The binder covered a patch of a putative nickel-responsive regulator from Pseudomonadota, where a helix runs through a short loop into a strand, with further strands nearby. This surface offered hydrophobic side chains, charged groups and exposed backbone.

Target sequence: MSGNGVGDGPNNGNGARTIDSRPVSRISISLPEELLTELDQMVEDRGFQSRSQAINDMLHQFLVEHKRERGDEVMVGIITVYYDNTANGLQKQLADLQYRYIDECISSLHIHLAHNQTMEVVLVQGPARKLQAIADEMVTKRGVIAGKIQLMAAVIPPLHPFSGD

Starting antibody Fv: VH: EVQLVQSGAEVKKPGSSVKVSCKASGGTFSKFVISWVRQAPGQGLEWMGVIILVLGFINYAQKFQGRVTITADESTSTAYMELSSLRSEDTAVYYCARVRYSGGDLTNFDYWGQGTLVTVSS VL: NFMLTQPHSVSESPGKTVTISCTRSSGSIDERNVQWYQQRPGSAPTTVIYDDNKRPSGVPDRFSGSIDSSSNSASLTISGLKTEDEADYYCQSNGGINNPFVFGGGTKLTVL

Structure prediction before any mutation:
């Protein structure tokens, strides 16, 4: 019978269920006394409920930043580029680029603007580092005026497919 | 001839905000591309952000994302850059500059404001 | 995503020729045009070269720009050097989506 880990289980199976319990592990750390005093002051200053809450928040922020700096986290994003419609071959180049990255480039939307310009919005998913590289390659094409990439730390939610009934 | 005239020098405390203005004359402001560049004492040029008025497009350098806001008022032909949560390392001369648009590309900064010294000290 | 590296300083005598390099760290220097700015102390920068090798009106023809694809670099050359050329010089090119304007670190030119 497996499943006896650290601490009690989060659920008892009876009654109404609103519990969002994730497993926790306990650790012990030793800190220089001056550093502990600074931590306690920050806990009070920022309104944390406990040292554990403050430390958990700090670790979460640091680990998110560490993953982002590495660029390995799979993310969903939107690459928006603005370009001159009259630039020779540019629309084909952008389409060919998206096909070359077909695993990451999910779909695109074209919005016609005044003054012979297009705003193209590309929905992308993949490692953040690769999405940045794709965006950089798009914006360096001659005739692309400007671009922006917006990333989220979430995958595209599963859509309920229409049943092939 | 295009001219960019900036607001005067400011002394600020850490944690406050500064808003620098850049008034343009000579040319059609609604077609301008305005970039903001800063220079700390004895240091090089550092790009902060850009506004492309005809597109309604704004972008910020990643370093300043969340602290910088670039706006423009077409009725007064004035661009603004606001930097919040100021620190001592934000002490610098802040420039606005027009970016030349040619052949579908943004190229050189062809007109510069005179610069605005922002000093952050307690 | 790339850096532009310039020598920290250069010096040369009046009447001589100086060349200031600008080396791109990744990707090709040929991908985007290179601009050069002159900045005298206390003044805003001004363009001396744009689009690799073009001079704005009013810039003397002793200022020239060039690209060397084999060393992945751009160069600003100032011939017939004058004491008024003493300034800081910056190269600039266009980068990726998060940093569309990339400046070199600057080169202090001293005319002795």
């Amino acid at each position: 019978m497996s499943g006896n880990g650290v601490g009690d289980g989060p659920n008892n199976g009876n009654g109404a269920r609103t519990i969002d319990s994730r497993p926790v592990s306990r650790i012990s750390i030793s800190l220089p006394e001056e550093l502990l005093t600074e931590l306690d002051q920050m806990v009070e200053d920022r309104g944390f409920q406990s040292r554990s809450q403050a430390i958990n928040d700090m670790l979460h922020q640091f680990l998110v930043e560490h993953k982002r700096e590495r660029g390995d986290e799979v993310m969903v994003g939107i690459i928006t580029v603005y370009y001159d419609n009259t630039a020779n071959g540019l629309q084909k180049q952008l389409a060919d680029l998206q096909y070359r990255y077909i695993d990451e480039c999910i779909s695109s939307l074209h919005i016609h603007l005044a003054h012979n310009q297009t705003m193209e919005v590309v929905l992308v998913q993949g490692p953040a580092r690769k999405l940045q590289a794709i965006a950089d390659e798009m914006v360096t094409k001659r005739g692309v005026i400007a671009g922006k990439i917006q990333l989220m730390a979430a995958v595209i939610p599963p859509l309920h497919p229409f049943s092939g009934d | 001839e295009v001219q960019l005239v900036q607001s005067g020098a400011e002394v600020k405390k850490p944690g406050s905000s500064v808003k620098v203005s850049c008034k343009a004359s000579g040319g059609t402001f609604s077609k301008f591309v305005i970039s903001w560049v800063r220079q700390a004492p004895g240091q090089g040029l550092e790009w902060m952000g850009v506004i492309i008025l005809v597109l309604g497009f704004i972008n910020y350098a990643q370093k300043f994302q969340g602290r910088v806001t670039i706006t423009a008022d077409e009725s007064t032909s004035t661009a603004y850059m606001e930097l919040s949560s100021l620190r001592s390392e934000d002490t610098a001369v802040y420039y606005c500059a027009r970016v030349r648009y040619s052949g579908g590309d943004l190229t050189n900064f062809d007109y510069w404001g005179q610069g605005t010294l922002v000093t952050v000290s307690s | 995503n790339f850096m532009l590296t310039q020598p920290h300083s250069v010096s040369e005598s009046p009447g001589k020729t100086v060349t200031i390099s600008c080396t791109r760290s990744s990707g090709s220097i040929d991908e985007r045009n290179v601009q050069w700015y002159q900045q005298r102390p206390g003044s805003a920068p001004t363009t001396v070269i744009y689009d690799d090798n073009k001079r704005p009106s009013g810039v003397p023809d002793r200022f020239s720009g060039s690209i060397d694809s084999s060393s992945n670099s751009a160069s600003l050359t100032i011939s017939g050097l004058k004491t008024e050329d003493e300034a800081d010089y910056y190269c600039q090119s266009n980068g990726g989506i998060n940093n569309p304007f990339v400046f070199g670190g600057g080169t202090k030119l001293t005319v002795l």

Structures and binding changes alike were computed, and none was confirmed by measurement. Numbering is sequential along each chain. Binder residues are marked heavy or light, and all others belong to the target.

At the start, heavy Leu55 and heavy Phe57 in CDR-H2 lay against Tyr82, while heavy Tyr101 and heavy Leu106 in CDR-H3 covered Ile145. Light Ile97 in CDR-L3 sat between the target's helix and strand.

With heavy N59F/light N98Q, the first trial, predicted association with the target deteriorated sharply. Heavy Asn59 had only grazed Gly147 and Lys148, and light Asn98 had hydrogen-bonded to Gln132. The variant could not be placed reliably, so neither the bulky ring nor the longer amide could be singled out. The starting design remained the current lead.

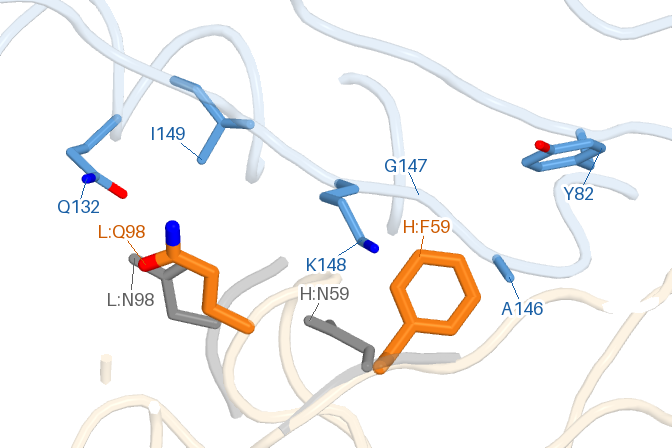
Heavy N59F/light N98Q overlaid on the earlier pose, with old side chains gray, new ones orange, and target residues including Gln132, Gly147 and Lys148 blue. Dashes in these pictures mark polar contacts in a single prediction; only those that persist from model to model count as bonds in the text.

In terms of predicted binding, heavy F57I was a large step backward. The phenylalanine had spanned Tyr82, Ala146, Gly147 and Lys148, and with isoleucine no dependable complex emerged. A flat ring probably suited the shallow surface over the target's glycine better than a smaller, branched side chain.

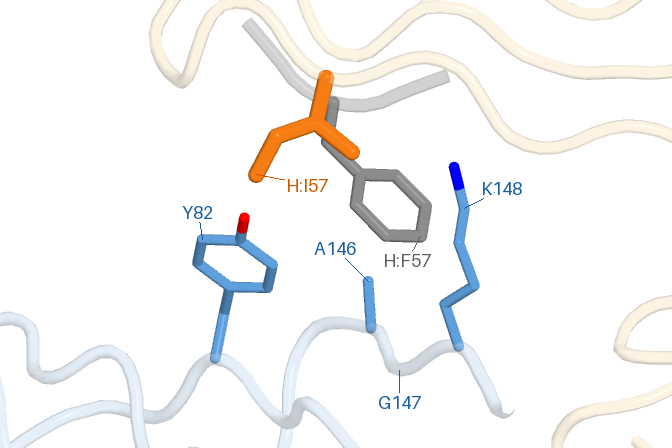
Heavy F57I overlaid on the earlier pose, with target Tyr82, Ala146, Gly147 and Lys148.

The heavy I52P variant showed much poorer modelled binding. Heavy Ile52 had only brushed Ile145 and Ala146, yet its replacement left the binder's position uncertain. Proline restricts the backbone and removes an amide hydrogen, so it may have distorted CDR-H2.

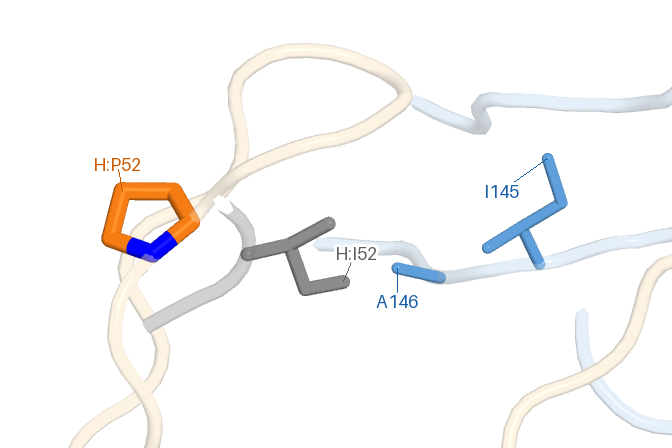
Heavy I52P overlaid on the earlier pose, beside target Ile145 and Ala146.

With heavy I58W/light I97V, computed association improved, and this variant became the current lead. Heavy Trp58 kept the backbone hydrogen bond to Lys148. The smaller light Val97 retained packing against Ala135, Gly147 and Lys148 and the backbone bond to Asp136, but exchanged contact with Ile149 for Val139. In CDR-L1, light Asn33 and the backbone of light Asp30 gained hydrogen bonds to Arg142, while light Asn98 lost its bond to Gln132. The light chain may have settled closer to the target's loop, though neither replacement was tested alone.

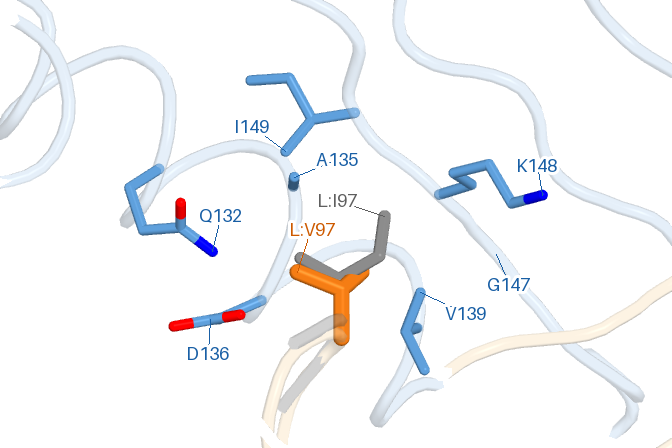
Light I97V among target Ala135, Asp136, Val139, Gly147, Lys148 and Ile149.

For predicted binding, heavy L55I was a step backward from the current lead. Isoleucine touched Tyr82 as leucine had, but heavy Phe57 lost its own contact with that ring. Branching closer to the backbone may have disturbed how the two side chains shared the tyrosine.

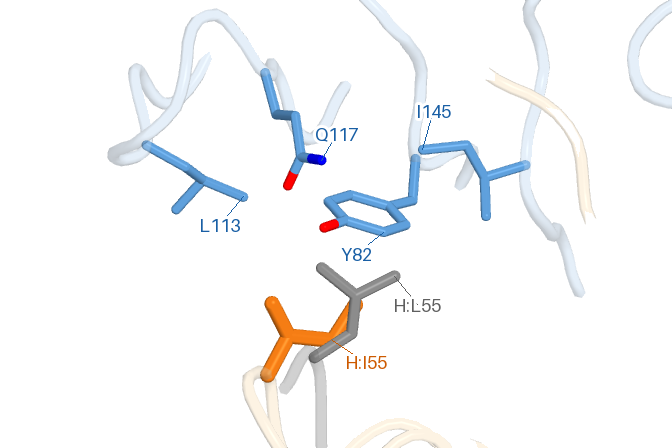
Heavy L55I with target Tyr82, Leu113, Gln117 and Ile145.

The light E31L variant showed poorer computed binding. The glutamate, in CDR-L1, had made only glancing contact with Thr140 and Arg142, and the leucine variant had no reliable placement. The contacts explained little, although a negative charge near Arg142 may have been useful.

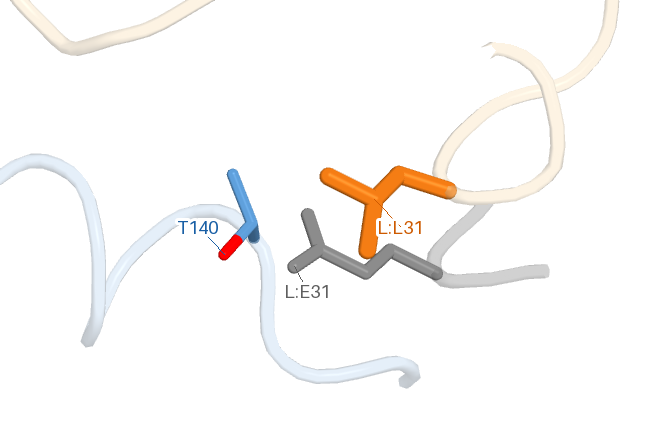
Light E31L beside target Thr140.

With light R32Y/N33E, modelled association deteriorated greatly. Light Arg32 had hydrogen-bonded to the backbone of Val139, and light Asn33 to Arg142. No trustworthy arrangement was found for the variant. Both replacements altered polar groups facing the helix end and loop, and their effects could not be separated in this trial.

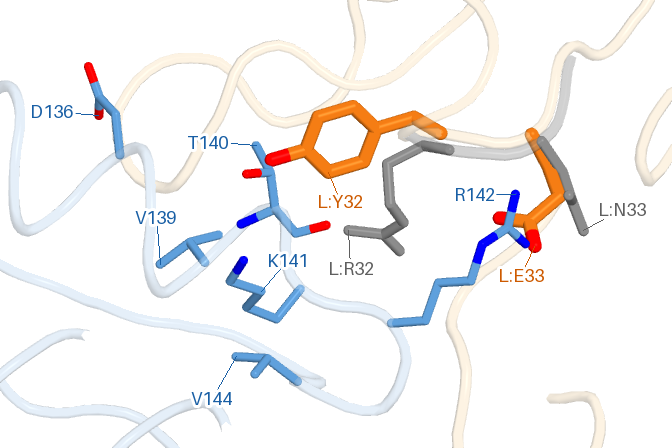
Light R32Y/N33E overlaid on the earlier pose, with target Val139, Thr140, Lys141 and Arg142.

In predicted binding, light V97N fell far behind the current lead. Valine had nestled among Ala135, Val139, Gly147 and Lys148, whereas asparagine left the complex poorly defined. Burying an amide in this largely nonpolar niche probably cost hydrogen bonds to water without adequate compensation.

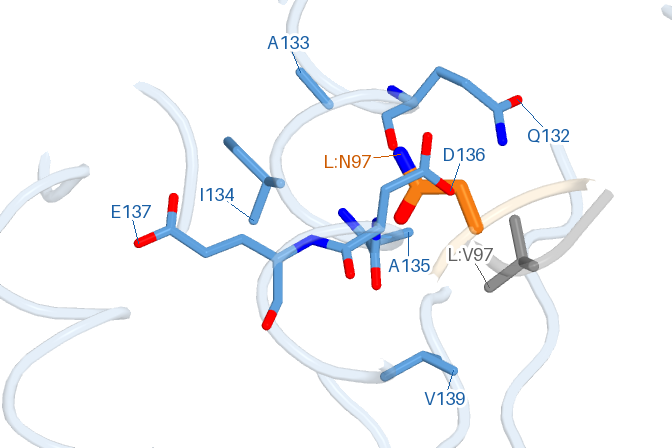
Light V97N overlaid on the earlier pose, with target Gln132, Ala135, Asp136 and Val139.

The heavy L55P variant showed poorer modelled binding. Proline kept the contact with Tyr82 and added Leu113 and Met119, and heavy Ile52 also reached Tyr82. However, heavy Phe57 came away from that tyrosine, and light Asp30 lost its backbone bond to Arg142. The new packing apparently did not make up for what was displaced.

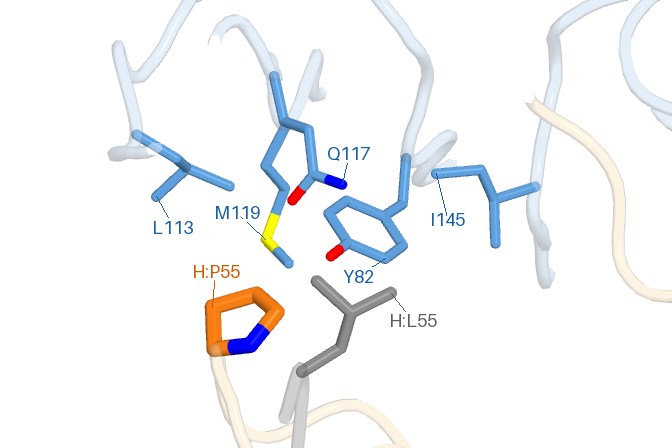
Heavy L55P with target Tyr82, Leu113, Gln117, Met119 and Ile145.

With heavy V54F, predicted association improved, and the replacement was carried forward. Valine at this CDR-H2 position had scarcely reached His115, whereas phenylalanine rested against Gln117. The larger ring seemed to extend the covered surface without costing contacts elsewhere.

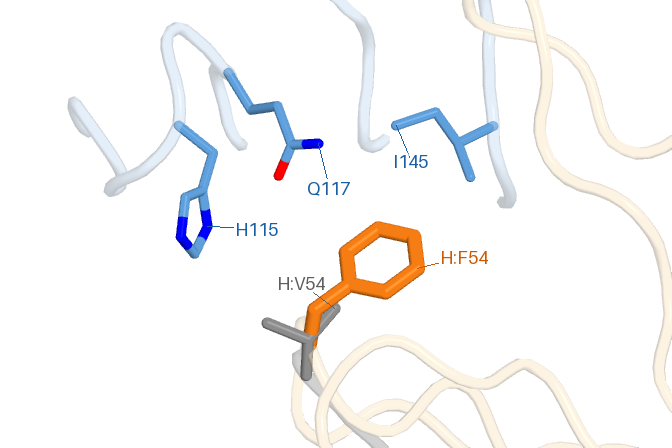
Heavy V54F with target His115, Gln117 and Ile145.

In terms of computed binding, light V97S was a step backward. Serine kept the backbone bond to Asp136 and added hydrogen bonds to Gln132 and Asp136, but gave up valine's packing on Ala135, Val139, Gly147 and Lys148. Heavy Asp105 also lost its bond to the Gly143 backbone. Together with the asparagine result, this suggested that nonpolar filling mattered more here than additional polar contacts.

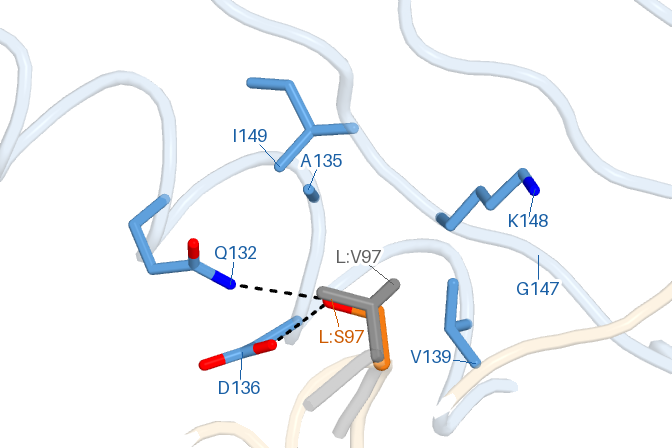
Light V97S with target Gln132, Ala135, Asp136, Val139 and Lys148.

The light N94R variant showed better predicted binding and became the current lead. Asparagine at this CDR-L3 position had made no consistent contact, but arginine reached the backbone of Ile145 and hydrogen-bonded to it. Light Arg32 gained bonds to the backbone of Thr140 and Lys141, and heavy Asp105 settled against Gly143, although light Val97 lost contact with Gly147. Arginine's length and hydrogen-bond donors suit exposed carbonyls, and the new link may have steadied the fit around the target's loop.

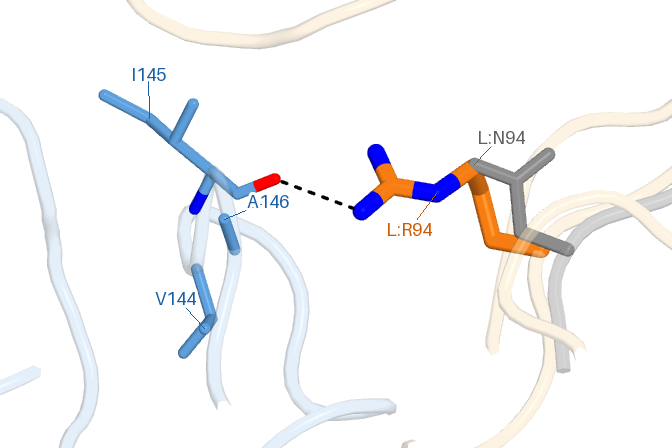
Light N94R with target Val144, Ile145 and Ala146.

With heavy L55E, modelled association deteriorated. Glutamate lay against Tyr82 just as leucine had, so the contacts did not explain the loss. One possibility was the cost of partly burying a charge beside an aromatic ring.

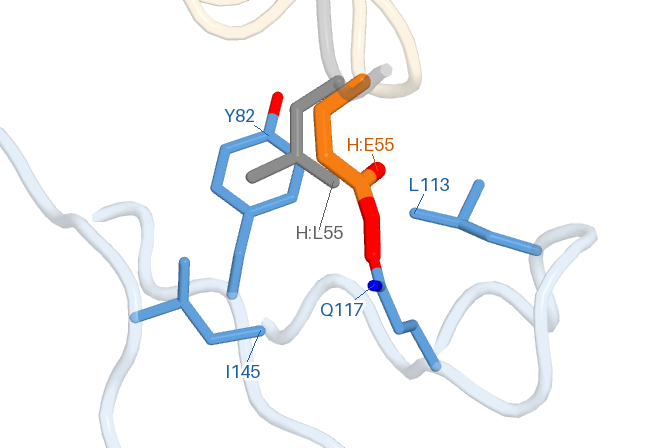
Heavy L55E with target Tyr82, Leu113, Gln117 and Ile145.

For predicted binding, heavy L106Y was a major setback relative to the current lead. Tyrosine preserved leucine's contact with Ile145, but its CDR-H3 neighbours suffered. Heavy Tyr101 lost both its bond to Gln117 and its packing against Ile145, and heavy Asp105 lost its bond to the Gly143 backbone. The larger ring probably crowded a closely fitted loop.

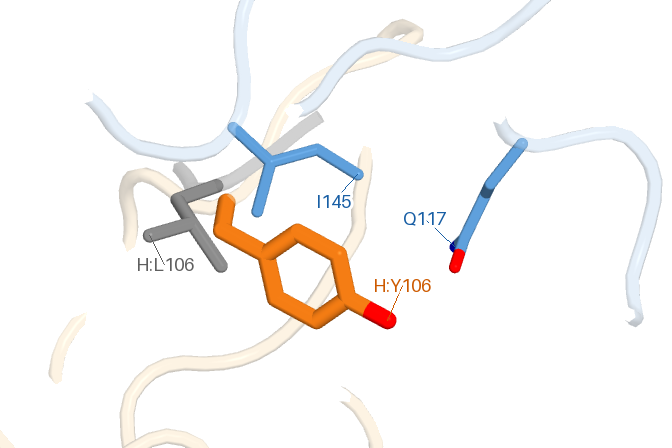
Heavy L106Y with target Gln117 and Ile145.

The heavy L55Y variant showed essentially unchanged computed binding and was not retained. Tyrosine kept the Tyr82 contact, spread onto Leu113, Gln117 and Ile145, and hydrogen-bonded to Gln117. Meanwhile heavy Phe54 lost its contact with Gln117. The neighbouring rings may have competed for the same surface, with gain and loss roughly cancelling.

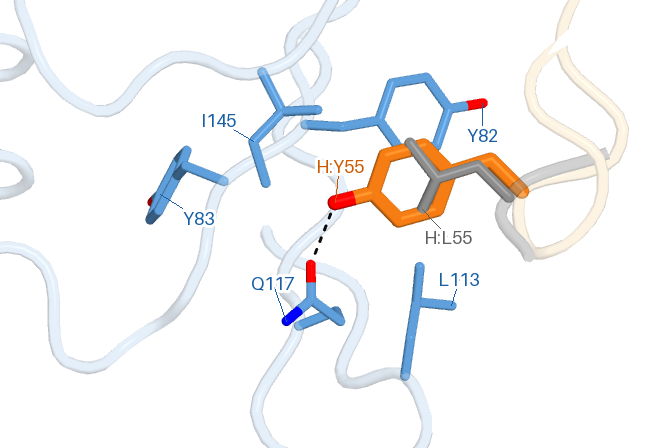
Heavy L55Y with target Tyr82, Leu113, Gln117 and Ile145.

With heavy G104R/light G95Y, predicted association deteriorated severely. Heavy Gly104 had skimmed Asp84, Thr86, Gly143 and Ile145, and light Gly95 had just reached Val139 and Thr140. The arginine formed a salt bridge with Asp84, the tyrosine leaned on Asp136, and light Val97 regained Gly147. Against that, heavy Tyr101 lost its bond to Asp84, and heavy Asp105 lost both its bond and its packing at Gly143. Either glycine may have provided space or flexibility that its loop needed, but the paired trial could not show which.

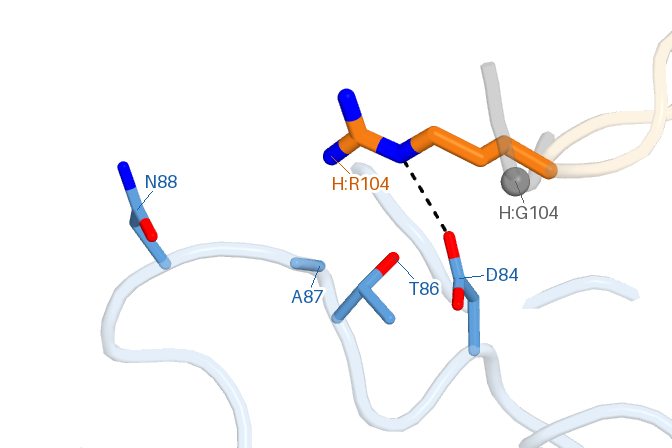
Heavy G104R with target Asp84, Thr86, Ala87 and Asn88.

In terms of modelled binding, light R32Y alone was a large step backward. In the current lead, the arginine hydrogen-bonded to the backbone of Val139, Thr140, Lys141 and Val144. Tyrosine preserved the packing against Thr140 and Arg142 but bonded only to the Lys141 backbone, and light Asp30 and light Glu31 lost their backbone bonds to Arg142. New contacts from heavy Leu55 to Ile145 and from light Arg94 to the Val144 backbone did not compensate. A hydroxyl presumably could not serve a cluster of carbonyls as a guanidinium group could.

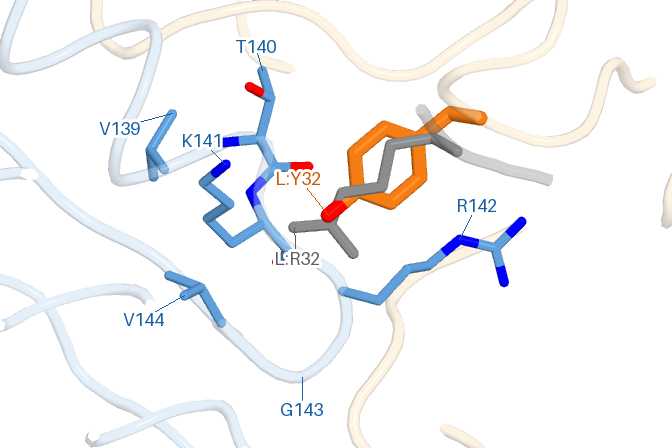
Light R32Y with the target stretch from Val139 to Val144.

The best design overall carried heavy V54F/I58W and light N94R/I97V. It was predicted to bind far better than the start, and its interface was modelled with confidence.

Final sequence: VH: EVQLVQSGAEVKKPGSSVKVSCKASGGTFSKFVISWVRQAPGQGLEWMGVIILFLGFWNYAQKFQGRVTITADESTSTAYMELSSLRSEDTAVYYCARVRYSGGDLTNFDYWGQGTLVTVSS VL: NFMLTQPHSVSESPGKTVTISCTRSSGSIDERNVQWYQQRPGSAPTTVIYDDNKRPSGVPDRFSGSIDSSSNSASLTISGLKTEDEADYYCQSRGGVNNPFVFGGGTKLTVL

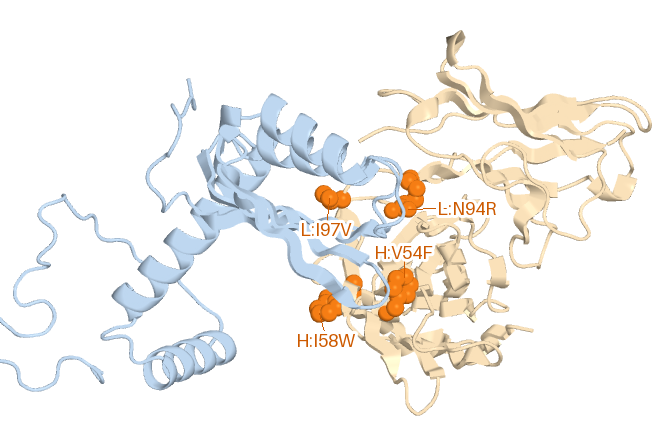
The whole final complex, with the target pale blue, the binder pale orange, and side chains that differ from the start as orange spheres.

The predictions favored a binder that combined hydrogen bonds around the target's loop with fitted nonpolar packing on either side. The backbone from Val139 to Ile145 was best served by long donors, namely light Arg32 and light Arg94, while light Asp30, Glu31 and Asn33 held the target's Arg142. Between helix and strand, light position 97 called for a compact hydrophobic side chain, with valine adopted alongside heavy Trp58, whose backbone bonded to Lys148.

Over the strands, the predictions favored aromatic rings at heavy 57, across Tyr82 and Ala146 to Lys148, and at heavy 54, against Gln117. Leucine suited heavy 55, where only tyrosine matched it among the replacements tried. It also suited heavy 106, where it covered Ile145 while heavy Tyr101 bonded to Asp84 and Gln117 and heavy Asp105 to Gly143.

The predictions disfavored proline at heavy 52 or 55, isoleucine at heavy 55 or 57, glutamate at heavy 55, polar side chains at light 97, leucine at light 31, and tyrosine at light 32 or heavy 106. The paired replacements at heavy 59 and light 98, and at the glycines heavy 104 and light 95, also fared badly. Added contacts tended to help where a residue had been doing little and its neighbours stayed in place, and brought no predicted gain when they displaced established heavy-chain contacts.